The target is the bacterial acyl-CoA thioesterase YbgC.

Target sequence: MRGMADFDTCWSIRVYYEDTDAGGVVFYANYLKFFERARTEWLRSLGIEQLELARHTGMIFIVRATALDYLAPARLDDHLTVKSRIERIGGASVDFHQEAWRDAPDGSSELLVRGSIKIGCVGADTLRPGKIPMNVRLAMQSAAKVATAAAGEPARPAAA

Starting minibinder: MRIYRSGLSEEEAERLVREAAEEFNIDDYIPDEVDVELEGNILTILLRRKSGSPVMIEKVLYQ

A model of the two together, with the target as the first chain:
Amino acid sequence: MRGMADFDTCWSIRVYYEDTDAGGVVFYANYLKFFERARTEWLRSLGIEQLELARHTGMIFIVRATALDYLAPARLDDHLTVKSRIERIGGASVDFHQEAWRDAPDGSSELLVRGSIKIGCVGADTLRPGKIPMNVRLAMQSAAKVATAAAGEPARPAAA
Amino acid sequence: MRIYRSGLSEEEAERLVREAAEEFNIDDYIPDEVDVELEGNILTILLRRKSGSPVMIEKVLYQ
Repeated sequence: MRGMADFDTCWSIRVYYEDTDAGGVVFYANYLKFFERARTEWLRSLGIEQLELARHTGMIFIVRATALDYLAPARLDDHLTVKSRIERIGGASVDFHQEAWRDAPDGSSELLVRGSIKIGCVGADTLRPGKIPMNVRLAMQSAAKVATAAAGEPARPAAA
Repeated sequence: MRIYRSGLSEEEAERLVREAAEEFNIDDYIPDEVDVELEGNILTILLRRKSGSPVMIEKVLYQ
């Protein structure tokens, strides 16, 4: 029984020396790389590959904005689980919520970083916003049942 | 507020920070302890919050 109905996918990371700074902790910008890899692999599992998307539709996904809340550090050799969900799918945008959790040997885990990532769909040549191709939209909507599980409920208010 | 490598006036920087924080529904940051940088069209903001943990915002500005 999975009690993680709040997330669409998980992706595992081992923290390597190259991920850390001189202070022995993961350099803050590397969480963006961890989150990006998690999103890329999840989209690939749905049949969505960036180069093929661009070739067939002329559209690409880009990161338009991120906000990362750094709660606790990760260190060399930590095992992390990146948990990802789609928060919202707009006409030309996709908002992700992603978290990095440290997995302890005793089976417990600790939230280290919480992120909001806003993705834009843009023309590959123009970098101007364009509609998400329908087949891609449907694939994401089907896979993101947790994000759409609020059907029949109003959108939740902002964290205020 | 500390403004880095941007040519932003304090008024422009305050507006950009406010708009970015609102976009992510962050309303508990300390205005005097914000770091902001605009390099090209990439806006980078470090918010320090009364509740503790810092938030880093990175946003691409489009015309």

All structures and effects here come from computational prediction, and real binding may differ.

The first design makes the mutation R49→H in the binder's third strand, where the arginine forms a salt bridge with target D69. The change is predicted to be deleterious. Histidine finds no lasting contact, and binder S53 also loses its hydrogen bond to D69. A shorter, mostly uncharged side chain probably cannot reach and complement the carboxylate.

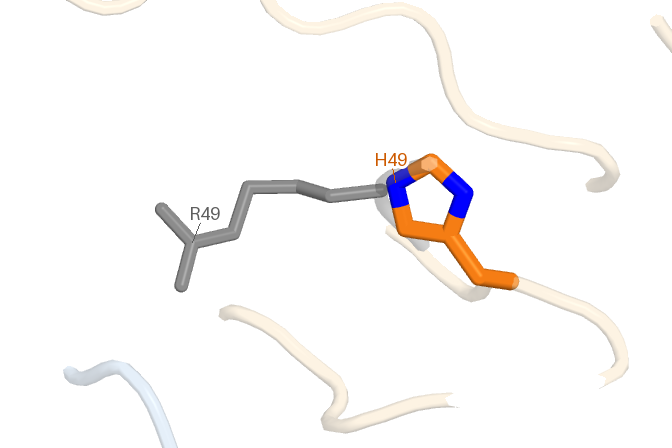
R49→H with the old binder overlaid on the new pose, old side chain gray and new orange; target residues, blue elsewhere, are too distant to appear. Each close-up shows one of several predicted models, with close polar atoms joined by dashes; the text goes by what most predictions agree on, which may be fewer bonds.

F24→I alters the first helix, where the phenylalanine rests against target A65, T66, A67, S116 and K118. A much weaker binder is expected. No reliable binding arrangement emerges, which suggests that a branched aliphatic group cannot replace the flat ring across this patch.

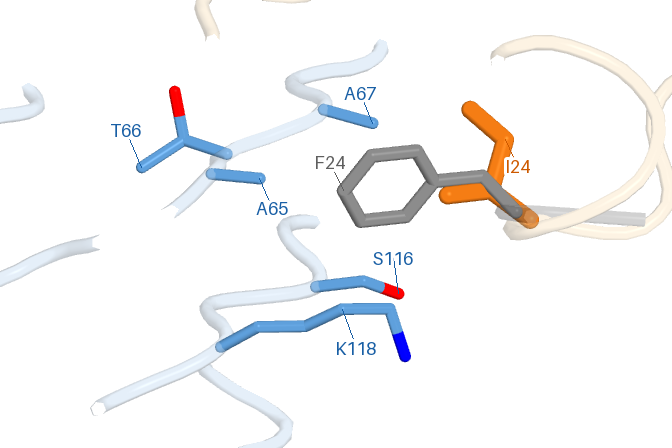
F24→I overlaid on the earlier pose, with target A65, T66, A67, S116 and K118.

In the fourth strand, S53→N replaces a serine that hydrogen-bonds to target D69 and touches L71. The predicted effect is neutral. Asparagine keeps only the L71 contact, so the hydrogen bond appears dispensable.

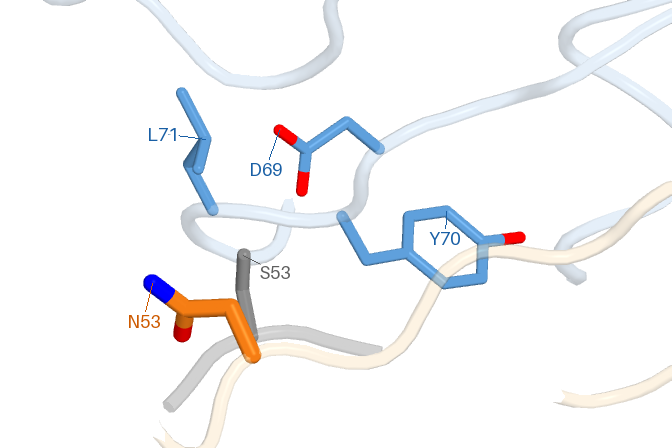
S53→N beside target D69, Y70 and L71.

L46→M changes a third-strand leucine that has no steady contact with the target. This is predicted to be beneficial, and the design becomes the incumbent. Methionine reaches target Y28, probably because its longer, flexible side chain can settle against the aromatic ring.

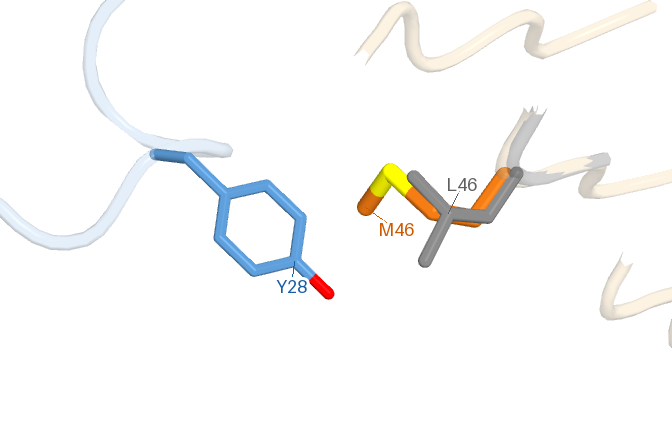
L46→M with target Y28.

I57→L swaps isomers at a fourth-strand position touching target A67. The result is expected to be a weaker binder. Leucine still meets A67, and binder V60 gains contact with target R64, so the contacts do not explain the loss. Isoleucine's greater preference for strands may matter.

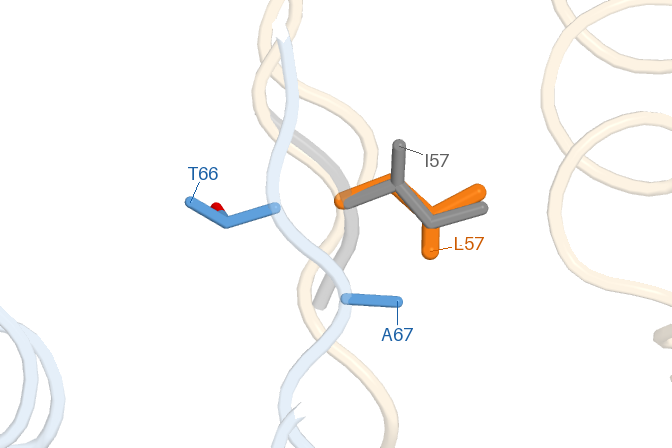
I57→L near target T66 and A67.

F24→Y adds a hydroxyl to the helix ring that covers target A65 to A67, S116 and K118. The prediction is strongly deleterious, and the binder has no convincing placement. The site may lack either room or a polar partner for the hydroxyl.

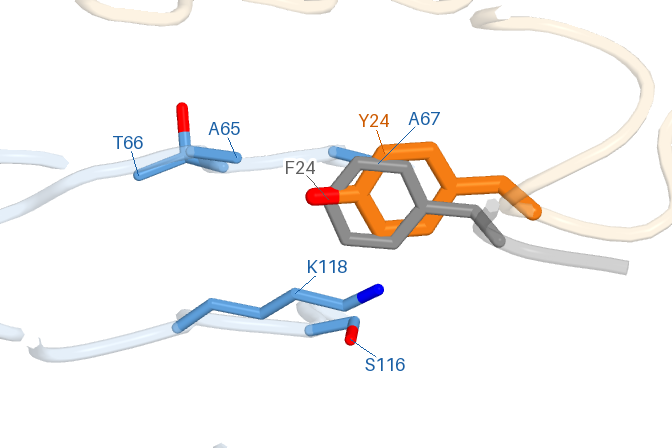
F24→Y with target A65, T66, A67, S116 and K118.

E58→D shortens a fourth-strand residue whose backbone hydrogen-bonds with that of target T66. This design is expected to bind much more weakly. The backbone bond survives and binder Y62 meets target I62, but the salt bridges from binder E23 to target R64 and binder R49 to target D69 disappear. Aspartate is a poor strand former and may unsettle the pairing.

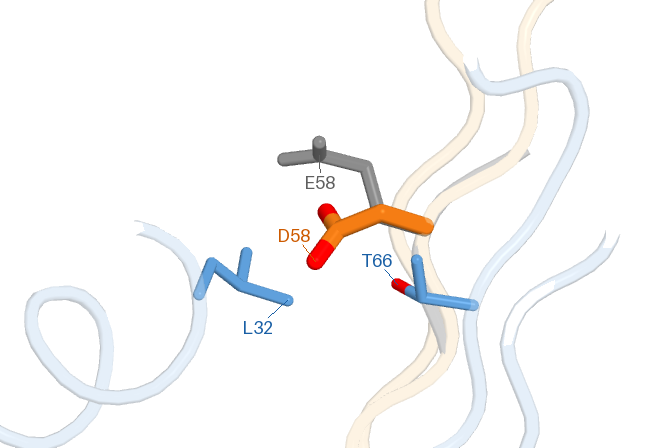
E58→D near target L32 and T66.

P54→N replaces a fourth-strand proline that shares a backbone hydrogen bond with target Y70. A stronger binder is expected, and it takes over as incumbent, with M46 retained. Asparagine makes the same bond, so the gain may come from relieving proline's constraint on the backbone.

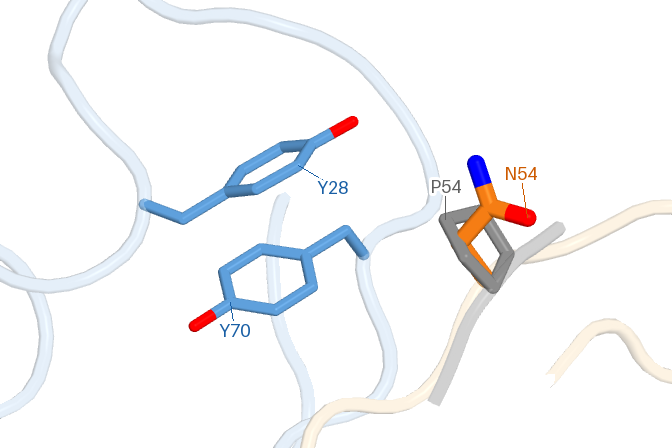
P54→N with target Y28 and Y70.

S53→F puts a large ring in place of the serine hydrogen-bonded to target D69. The mutation is predicted to be highly deleterious. Phenylalanine lies against D69 and L71, while binder R49 and V55 both lose hold of D69. Since asparagine was tolerated without the hydrogen bond, nonpolar bulk crowding the aspartate is the likelier cause.

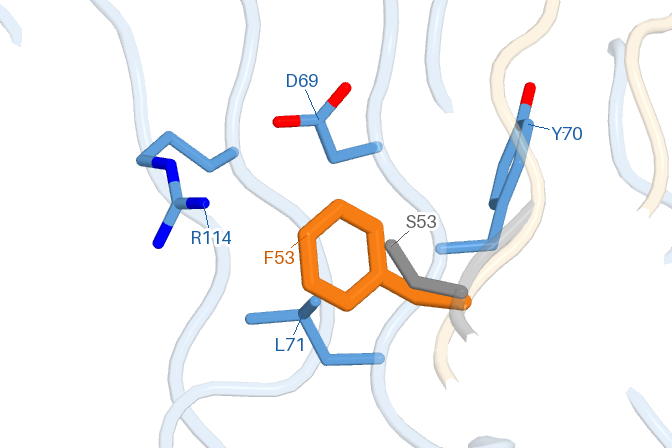
S53→F among target D69, Y70, L71 and R114.

On the first helix, E23→Y removes a glutamate that pairs with target R64 and touches K118. Predicted binding is essentially unchanged. Tyrosine keeps K118 and adds A65, perhaps making up for the lost salt bridge. The incumbent keeps E23.

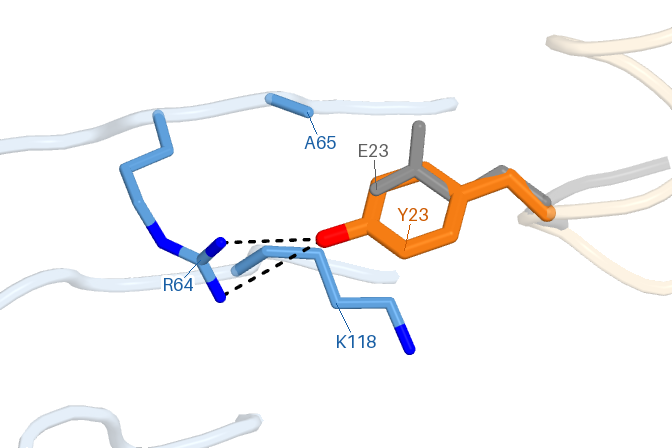
E23→Y with target R64, A65 and K118.

E23→K reverses the charge of that same glutamate, next to target R64 and K118. The reversal is predicted to be deleterious. Only the K118 contact remains, and unlike uncharged tyrosine, lysine is probably repelled by these basic neighbors.

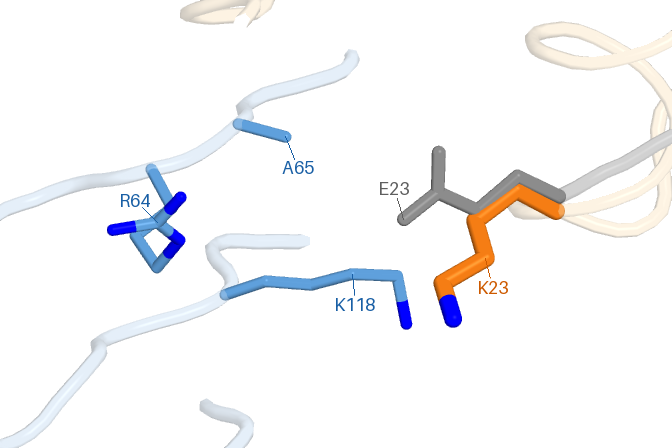
E23→K with target R64, A65 and K118.

E58→I brings a hydrophobic side chain to the position backbone-bonded to target T66. The net prediction is neutral, although the binder moves. I58 now touches target A67, binder M56 meets target D69, and binder I57 meets target Y28. The backbone bond to Y70 passes from N54 to V55, and R49 and S53 release D69. The strand appears to slip into another register of similar merit, and the incumbent stands.

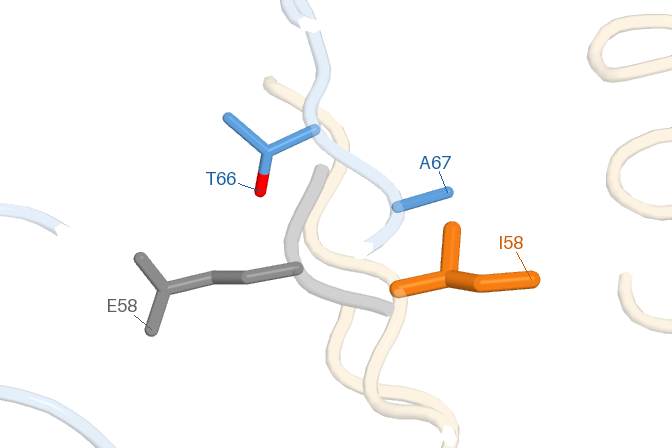
E58→I with the old binder overlaid on the new pose, near target T66 and A67.

E58→L exchanges the same glutamate, opposite target T66, for leucine. This is expected to be a stronger binder and becomes the incumbent, carrying M46 and N54 along. Leucine preserves the backbone bond and adds side-chain contact with T66. Its nonpolar shape seems to fit the existing register, whereas isoleucine, branched closer to the backbone, may not.

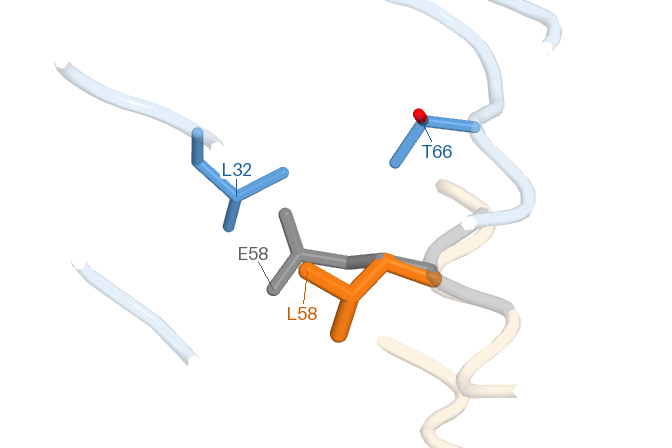
E58→L with target L32 and T66.

V60→L enlarges a fourth-strand valine that touches target R64 and hydrogen-bonds with its backbone. Predicted binding falls sharply. Leucine moves to A65, and the binder slips much as with I58, making the same new contacts to Y28, D69 and Y70 while R49, S53 and N54 lose their bonds. Valine may help fix the register, though slippage alone cannot explain the penalty, since it was neutral earlier.

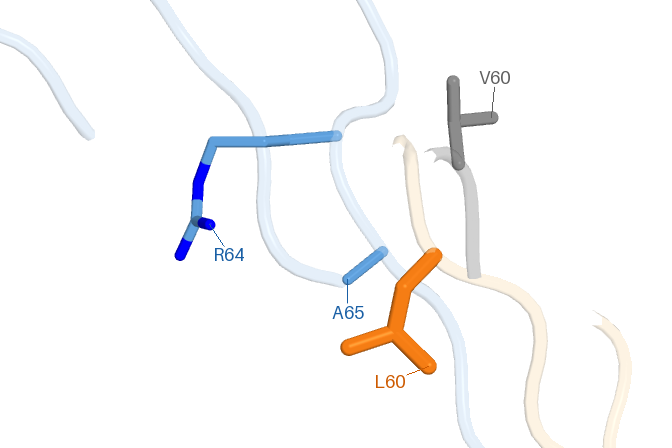
V60→L with the old binder overlaid on the new pose, near target R64 and A65.

F24→T places a small polar residue where the helix ring spans target A65 to A67, S116 and K118. The design is expected to be a far weaker binder. Threonine reaches only A67, apparently leaving most of the patch uncovered.

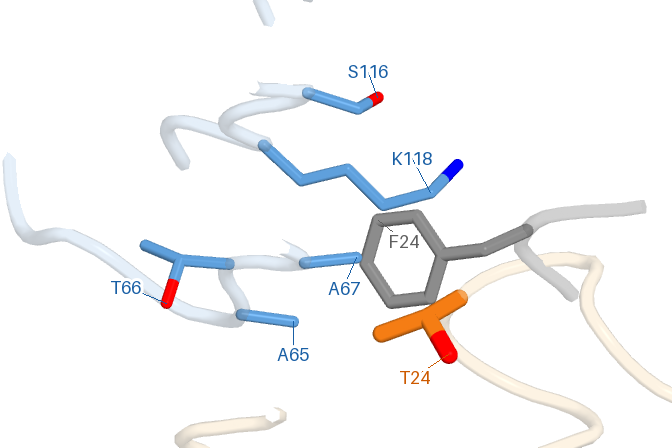
F24→T with target A65, T66, A67, S116 and K118.

Y4→I alters a first-strand tyrosine with no persistent target contact. It is predicted to be neutral and is not adopted. Isoleucine makes no contact either, as suits a position outside the interface.

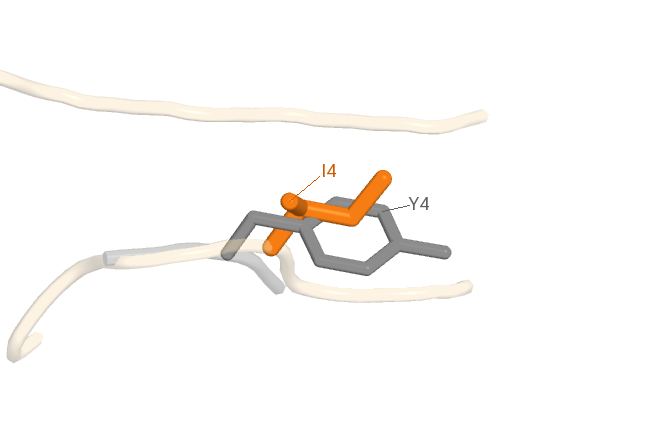
Y4→I, with no target residue near enough to draw.

N54→M replaces the asparagine whose backbone bonds to target Y70. No real change in binding is predicted, so N54 stays. Methionine keeps the bond, and the equivalence of such different side chains supports the idea that removing proline was what helped.

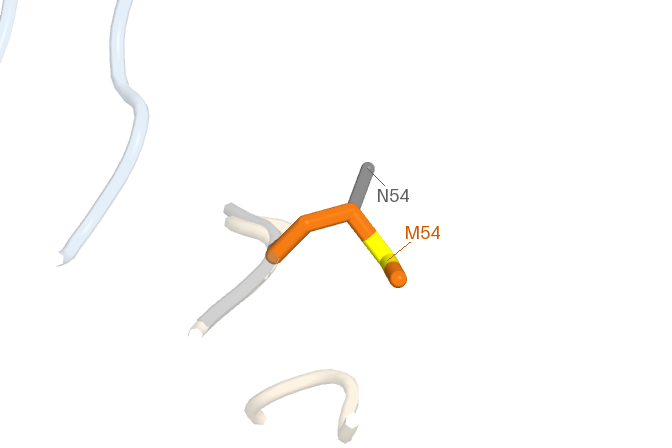
N54→M, with no target residue drawn.

F24→A cuts the ring lying over target A65 to A67, S116 and K118 back to a methyl group. The predicted effect is severely deleterious. No dependable complex is found, again suggesting that the ring anchors the helix.

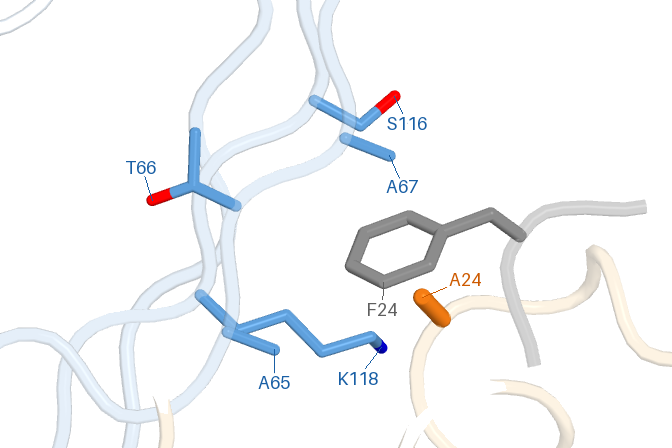
F24→A with target A65, T66, A67, S116 and K118.

The best design combines L46→M, P54→N and E58→L. It has a confidently modelled interface and is expected to be a much stronger binder than the starting design.

Final sequence: MRIYRSGLSEEEAERLVREAAEEFNIDDYIPDEVDVELEGNILTIMLRRKSGSNVMILKVLYQ

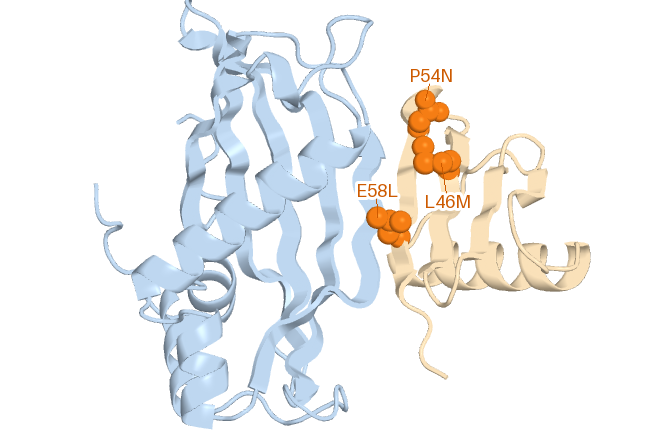
The final complex, target pale blue and binder pale orange, with mutated side chains as orange spheres.

On this target, the predictions favor a binder strand paired along R64 to Y70, with backbone hydrogen bonds from binder positions 54, 56, 58 and 60 to target Y70, L68, T66 and R64. That strand does best with asparagine or methionine in place of proline at 54, isoleucine at 57, leucine at 58 and valine at 60. Even conservative swaps, such as leucine at 57 or 60 or aspartate at 58, are disfavored.

Beside the strand, the predictions favor phenylalanine at binder position 24 over every alternative tried, covering target A65 to A67, S116 and K118. They also favor methionine at 46 against target Y28, which binder M56 contacts along with target L32. Target D69 is best served by arginine at 49 and a small polar residue at 53, where a bulky ring should be avoided. Binder position 23 accepts glutamate or tyrosine and need not form a salt bridge, but positive charge there, close to target R64 and K118, is predicted to weaken binding.